Side-chain swaps in an antibody against a bacterial redox protein

Target, bacterial redox-active disulfide protein 2 (possibly one domain of it): MEIKVLGIGCPNCQALEREVYNALAELGIAASVQKVKELEEITKHGVFVTPALVINGKVKAAGRVPSRAELKRIIQQEATG

Starting antibody Fv: VH: QVQLQQSGPELVRPGASVKMSCKASGYTFTYYSIHWVKQRPGQALEWIGMIYPAKGKPTLNQKFRGKATLNVDKSSNTAYMQLSSLTSEDSAVYYCARFHGESTYWGQGTTLTVSS VL: DIQMTQSPASLSASVGETVTITCRASENIDNNLTWYQQKQGKSPQLLVYNADNLAEGVPSRFSGSGSGTQFSLKINSLQPEDFGGYFCQHLGVGSITFGGGTKLEVK

A model of the two together, with the target as the first chain:
């Protein structure tokens, strides 16, 4: 499972990253987590609001930090699909 | 309290250009993209494009390439949009907005009238 | 780009009625759907974010539902102040796109 956190380094971007690590730990799921900070690379994902959550190449959320419960649900869905 | 204060209404002739502003307050300007949206009377909203103040590089909807130019001035927390080669089709209300889940804010809109 | 198809384009109803407005996305957008109210001559006002979360200050008679490609905004027991425009917005995947809007008029 590959997870990317897209963001220019703002507090919301840091919050999303922190919540992703916490959700992975609670689920006991191993995943590659990468921060993407370069605007050109962010827009290549088709994302025009940040922070954004990308899992296995799919944009799952953008322009928000999902709740811990929502993050766990998103991650579980992508792990089984 | 987050505020996006837009410049006043504009009345211009066809073929001219116009520049409108969106001054942000109540948050750190460089942490969020600013989006521009067009609404003709009685019609749907159209996304024009966005700019990240921290990077200064805009992304435009293909439809508005050559029509709209987006800029920011970080020292004044202000985003700008210039529209060129104006026609009656450009007559609309133009909004700036900051899109972020429950923390989404819109400016009050700038009315542009292109009249011969 | 993801196309948002909103229906109906206009809707007449009486105070006290329950109405439902729908948006369909051309591709899966998970729950990345926002609903706005727009009164004549005013900027859009946030109603629902992330498909089913009410914005602060929005009355509980409003509710959003759906995920994937199919979304609904329901207004229970319409009040006089509920008449006006409504539209959905896809936020986050590709270009930002809006539904065509629904004009809710008093019957």
């Amino acid at each position: 499972m590959e997870i990317k956190v897209l963001g220019i380094g703002c507090p919301n971007c840091q919050a999303l990253e922190r919540e992703v690590y916490n959700a992975l730990a609670e689920l006991g799921i191993a995943a590659s987590v990468q921060k993407v900070k370069e605007l050109e690379e962010i827009t290549k994902h088709g994302v025009f609001v940040t922070p954004a959550l990308v899992i296995n190449g799919k944009v799952k959320a953008a322009g928000r930090v999902p709740s811990r419960a929502e993050l766990k649900r998103i991650i579980q869905q992508e792990a089984t699909g | 309290q987050v505020q996006l204060q837009q410049s006043g209404p504009e009345l211009v002739r066809p073929g001219a250009s116009v520049k409108m502003s969106c001054k942000a307050s109540g948050y750190t300007f460089t942490y969020y993209s600013i989006h521009w949206v067009k609404q003709r009377p009685g019609q749907a909203l159209e996304w024009i494009g966005m700019i990240y103040p921290a990077k200064g590089k805009p992304t435009l909807n293909q439809k508005f390439r050559g029509k709209a130019t987006l800029n920011v001035d970080k020292s004044s927390n202000t985003a700008y949009m210039q529209l060129s080669s104006l026609t009656s089709e450009d007559s609309a209300v133009y909004y700036c907005a900051r899109f972020h889940g429950e923390s989404t804010y819109w400016g009050q809109g700038t009315t542009l009238t292109v009249s011969s | 780009d993801i196309q948002m198809t909103q229906s109906p384009a206009s809707l007449s109803a009486s105070v006290g009625e329950t109405v439902t407005i729908t948006c369909r996305a051309s591709e899966n957008i998970d729950n990345n759907l926002t609903w706005y109210q727009q009164k004549q001559g005013k900027s859009p006002q946030l109603l629902v974010y992330n498909a089913d979360n009410l914005a602060e200050g929005v009355p509980s008679r409003f509710s959003g539902s759906g995920s994937g490609t199919q979304f609904s905004l329901k207004i229970n027991s319409l009040q006089p102040e509920d008449f006006g425009g409504y539209f959905c917005q896809h936020l986050g995947v590709g270009s930002i796109t809006f539904g065509g809007g629904t004009k809710l008029e008093v019957k």

The site spans target Cys10 to Asn12, Leu39, the Gly46 to Pro51 loop, Val59 to Arg64, and Glu70. Antibody residues are marked VH or VL and numbered sequentially along each chain; unmarked residues are the target's. All structures and binding effects here are computed, and none is an experimental finding. Each mutant is compared with the parent sequence, the best design up to that point.

Mutant 1. In CDR-H1, VH Tyr31 rests on Cys10 and Pro11. In CDR-H3, VH His100 hydrogen-bonds to Asn12 and touches Gly63. Is VH Y31F with VH H100Y likely to gain or lose affinity? Prediction: a large gain, and both swaps enter the parent sequence. VH Phe31 keeps the old contacts, while VH Tyr100 holds Asn12 and Gly63 and also reaches Pro51 and Arg64. The larger ring plausibly covers more surface, though this pair cannot apportion credit.

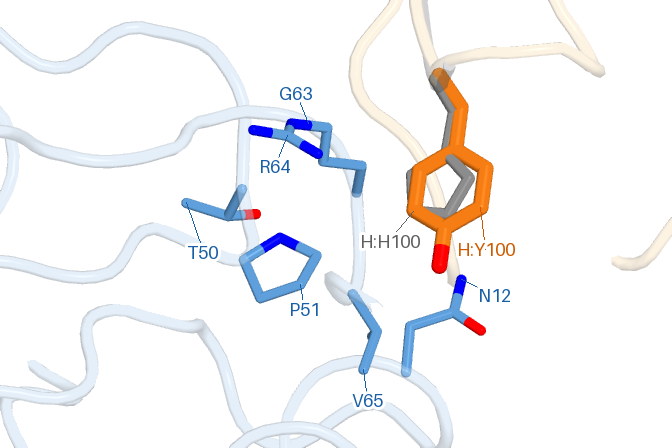
VH H100Y near Asn12, Pro51, Gly63 and Arg64, with the old side chain gray, the new one orange and target residues blue. Each close-up shows one of several predicted models, with close polar atoms joined by dashes; the description keeps to bonds found in a majority of the models.

Mutant 2. VH Lys57 in CDR-H2 forms a salt bridge with Glu40, and VH Tyr100 spans Asn12, Pro51, Gly63 and Arg64. Gain, loss or no change from VH K57N with VH Y100E? Prediction: a large loss. VH Asn57 finds no lasting partner, VH Glu100 keeps only Asn12 and Pro51, and hydrogen bonds from VH Tyr32 and VH Tyr52 disappear. Losing the charge pair, the ring or both could be responsible.

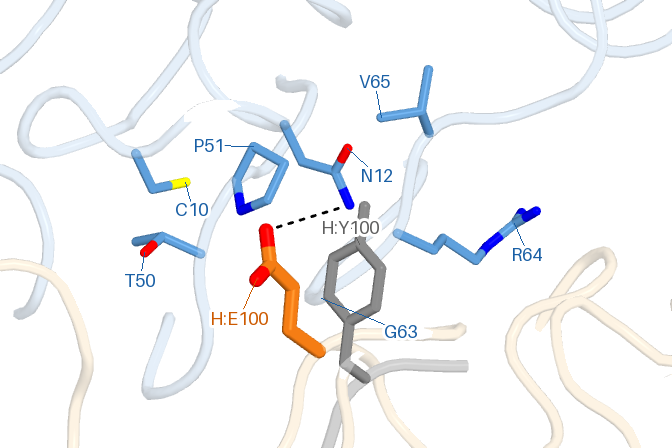
VH Y100E near Asn12, Pro51, Gly63 and Arg64.

Mutant 3. VH Thr59 in CDR-H2 lies against Phe48. Does VH T59V improve recognition of the target? Prediction: no, recognition is about the same, and threonine stays. Valine keeps Phe48 and adds Thr43, while VH Lys55 leaves Leu39. The two branched side chains are similar in shape, which seems to matter more than the hydroxyl.

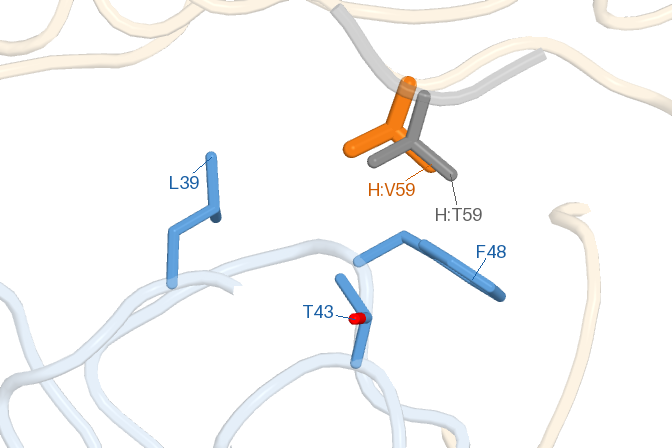
VH T59V beside Leu39, Thr43 and Phe48.

Mutant 4. VH Tyr52 in CDR-H2 touches Ile8 and Leu39 and hydrogen-bonds to Thr50. VL Asp30 in CDR-L1 forms a salt bridge with Lys60. Is VH Y52L with VL D30Y a help, a hindrance or neither? Prediction: a major hindrance. VH Leu52 reaches only Ile8, and VL Tyr30 lies against Lys60 with a hydrogen bond replacing the charge pair. Poorer filling by leucine or the lost charge could each explain this.

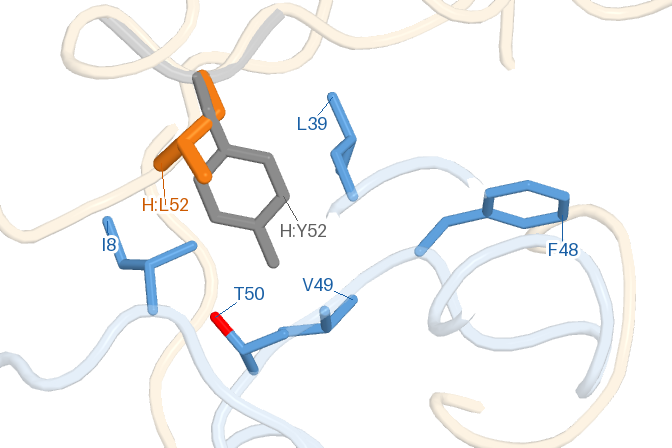
VH Y52L among Ile8, Leu39, Phe48 and Thr50.

Mutant 5. VH Phe31 covers Cys10 and Pro11, and VH Tyr100 stretches from Asn12 to Arg64. How does VH F31Y with VH Y100E compare with the parent sequence? Prediction: it probably underperforms by a wide margin. VH Tyr31 shifts to Gly9 and Cys10, and VH Glu100 retains only Asn12. The hydrogen bonds lost from VH Tyr32 and VH Tyr52 in mutant 2 vanish again, casting suspicion on the shared glutamate.

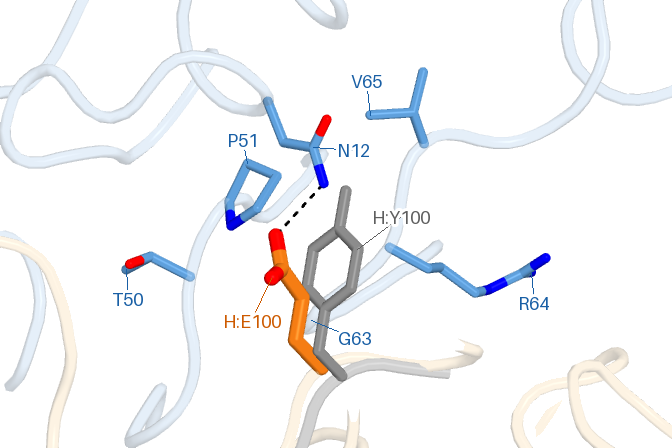
VH Y100E with Asn12, Thr50, Pro51 and Arg64.

Mutant 6. VL Asn31 in CDR-L1 hydrogen-bonds to Arg64 and Glu70. Should VL N31L gain or lose affinity? Prediction: a gain, and the swap joins the parent sequence. Leucine gives up those bonds and leans on Glu70. The contacts alone do not explain the benefit, but exposed hydrogen bonds compete with water and may be worth less than nonpolar contact with the glutamate's carbon stem.

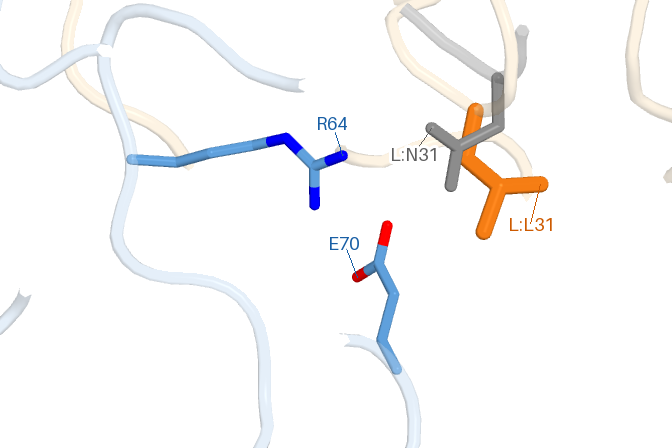
VL N31L beside Arg64 and Glu70.

Mutant 7. VH Tyr32 in CDR-H1 hydrogen-bonds to Asn12, and VH Gly101 in CDR-H3 pairs backbone to backbone with Gly63. Gain, loss or no change from VH Y32H with VH G101P? Prediction: a large loss. The complex cannot be placed reliably, so the new contacts are unknown. Proline lacks a backbone NH and restricts loop shape, making it a plausible cause, but the histidine may contribute.

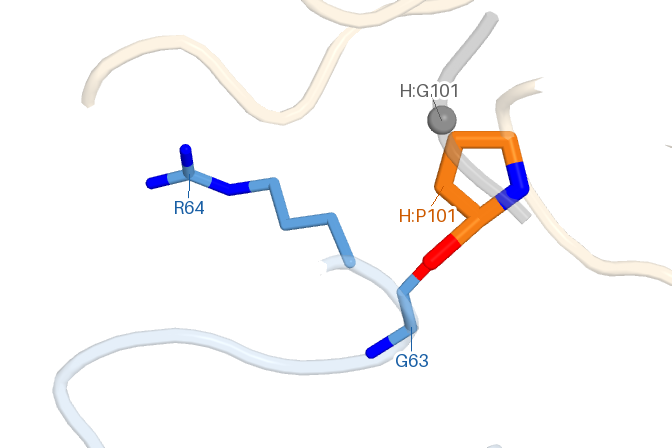
VH G101P near Gly63 and Arg64.

Mutant 8. VH Phe99 in CDR-H3 only grazes Val49 and Gly63. Does VH F99W improve recognition? Prediction: no, it is essentially unaffected, and phenylalanine stays. Tryptophan skims the same residues just as lightly, so its extra bulk apparently finds little target surface to cover.

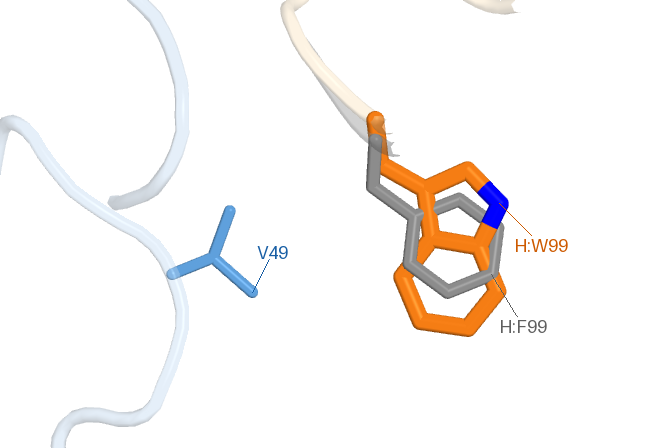
VH F99W near Val49.

Mutant 9. VL Gly94 in CDR-L3 makes a backbone hydrogen bond with Gly46. What is the verdict on VL G94L: help, hindrance or neither? Prediction: a major hindrance. The bond survives and VH His35 even gains contact with Phe48 and Val49, so the contacts offer no explanation. The loop may need a backbone shape that glycine adopts more easily.

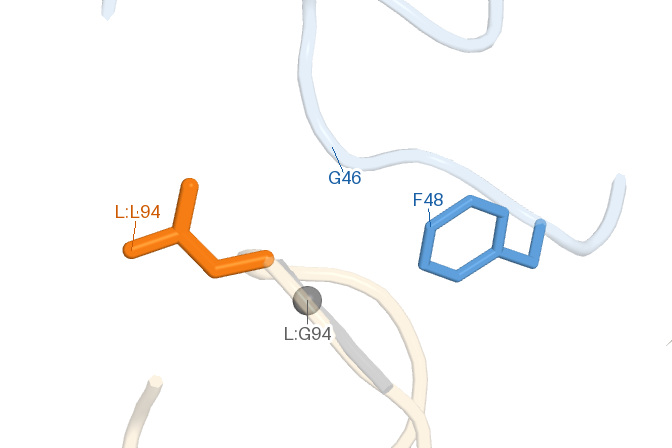
VL G94L beside Gly46 and Phe48.

Mutant 10. VL Val93 in CDR-L3 sits against Val59. How does VL V93L fare against the parent sequence? Prediction: it probably underperforms. Leucine still meets Val59, and no lost contact accounts for the decline. Valine's shorter, branched shape may simply fit this loop better.

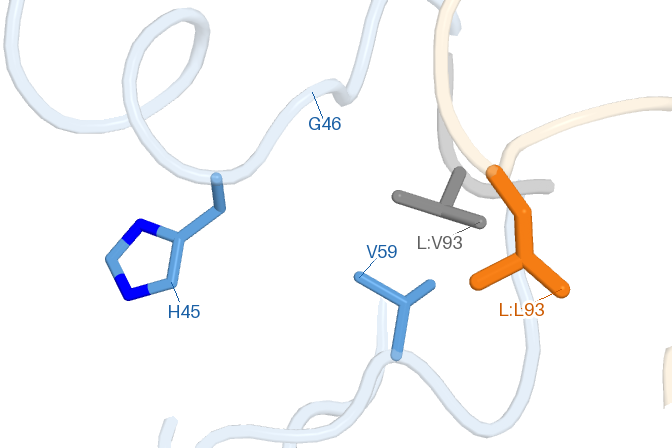
VL V93L near His45, Gly46 and Val59.

Mutant 11. VH Tyr52 contacts Ile8 and Leu39 and hydrogen-bonds to Thr50, while VL Leu33 in CDR-L1 has no regular target partner. Is VH Y52F with VL L33F likely to gain or lose affinity? Prediction: a gain, and both swaps are carried forward. VH Phe52 loses Ile8 and the hydrogen bonds but nestles among Leu39, Thr43, Phe48 and Thr50. VH Ser33 and VH His35 gain bonds to the Phe48 backbone. A nonpolar ring may seat better here, although VL Phe33, still without a target partner, could help indirectly.

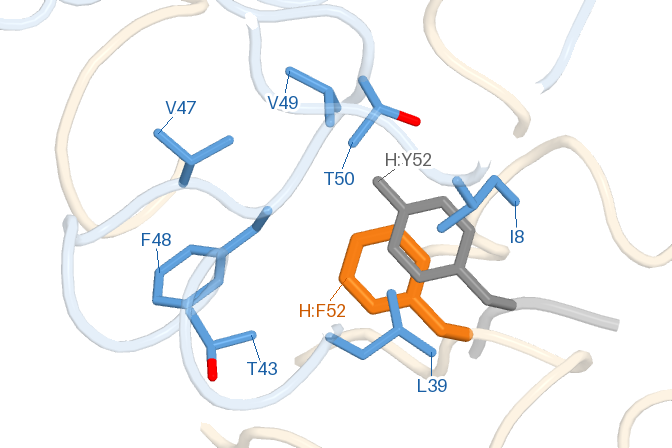
VH Y52F among Leu39, Thr43, Phe48 and Thr50.

Mutant 12. In CDR-H3, VH Tyr100 engages Asn12, Pro51, Gly63 and Arg64, while VH Thr104 has no consistent target contact. Gain, loss or no change from VH Y100E with VH T104S? Prediction: a loss. VH Glu100 merely brushes Asn12 and Gly63, VH Ser104 remains unengaged, and VH Tyr32 releases Asn12. Glutamate has now fared poorly with three different companions, suggesting that a negative charge near Arg64 cannot replace the ring.

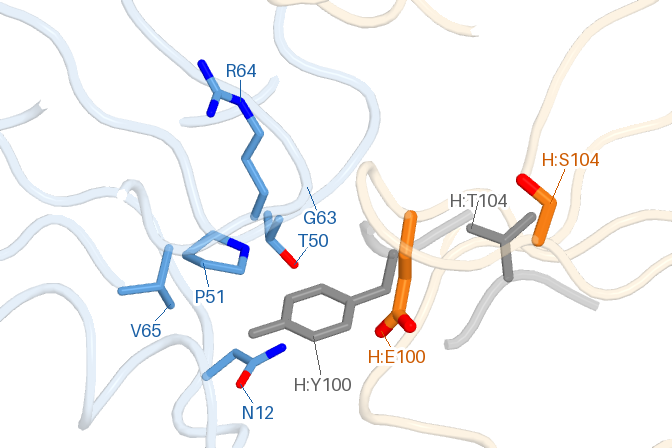
VH Y100E and VH T104S, shown with Asn12, Pro51, Gly63 and Arg64.

Mutant 13. VH Tyr100 bonds to Asn12 and covers Pro51, Gly63 and Arg64, and VL Leu91 in CDR-L3 touches Val49. Does VH Y100P with VL L91I improve recognition? Prediction: no, it worsens sharply. VL Ile91 keeps Val49, but VH Pro100 meets only Val49 and Gly63. VH Phe31 also loses Pro11, and VH Tyr32 loses Asn12. Removing the tyrosine is the likelier cause, though neither swap is tested alone.

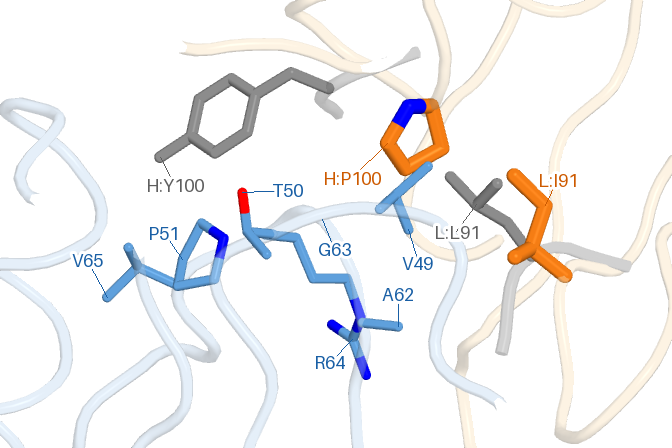
VH Y100P and VL L91I, shown with Val49, Pro51, Gly63 and Arg64.

Mutant 14. VH Phe31 lies over Cys10 and Pro11. Is VH F31Y a help, a hindrance or neither? Prediction: neither, really, and phenylalanine stays. Tyrosine makes the same contacts, so the hydroxyl appears unimportant. Although the parent sequence has since changed, this suggests that the swaps at VH position 100 drive the outcomes of mutants 1 and 5.

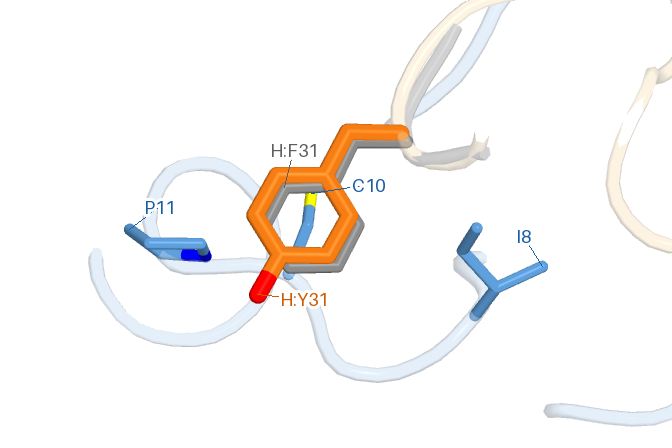
VH F31Y beside Ile8, Cys10 and Pro11.

Mutant 15. VH Ala54 in CDR-H2 makes only glancing contact with Leu39. How does VH A54L compare with the parent sequence? Prediction: it probably matches it, and alanine stays. Leucine reaches Ile8, but this contact may be too peripheral to matter.

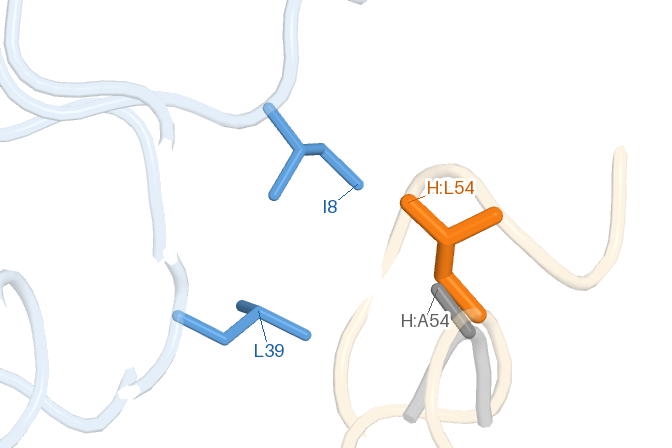
VH A54L near Ile8 and Leu39.

The best design overall is mutant 11, predicted with a confident interface to bind far better than the start. It carries VH Y31F, Y52F and H100Y, together with VL N31L and L33F.

Final sequence: VH: QVQLQQSGPELVRPGASVKMSCKASGYTFTFYSIHWVKQRPGQALEWIGMIFPAKGKPTLNQKFRGKATLNVDKSSNTAYMQLSSLTSEDSAVYYCARFYGESTYWGQGTTLTVSS VL: DIQMTQSPASLSASVGETVTITCRASENIDLNFTWYQQKQGKSPQLLVYNADNLAEGVPSRFSGSGSGTQFSLKINSLQPEDFGGYFCQHLGVGSITFGGGTKLEVK

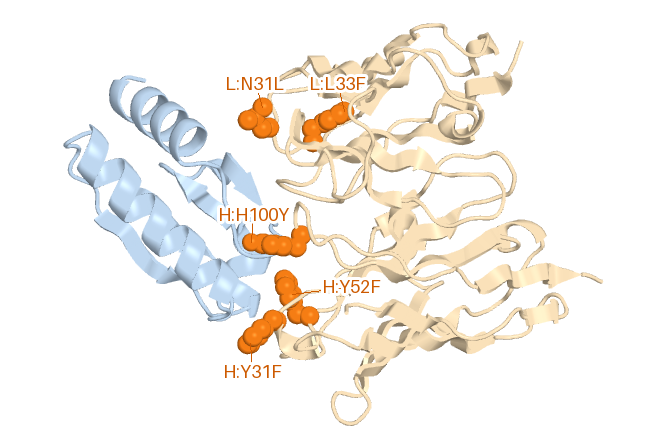
The whole final complex, with the target pale blue, the antibody pale orange and side chains that differ from the start as orange spheres.

The predictions favor aromatic rings on the VH side: tyrosine at 100 to span Asn12, Pro51, Gly63 and Arg64, phenylalanine at 52 against Leu39 and Phe48, and either ring at 31 over Cys10 and Pro11. Target Phe48 is a central anchor, surrounded also by VH His35, Trp47, Met50 and Thr59. On VL, they favor leucine at 31 beside Glu70, valine at 93 against Val59, and glycine at 94 opposite Gly46.

They argue against leucine at VL 93 or 94, and extra bulk at VH 54 or 99 brings no predicted benefit. On the evidence of paired swaps only, they also discourage glutamate or proline at VH 100 and leucine at VH 52, and support keeping VH Tyr32, Lys57 and Gly101 and the salt bridge from VL Asp30 to Lys60.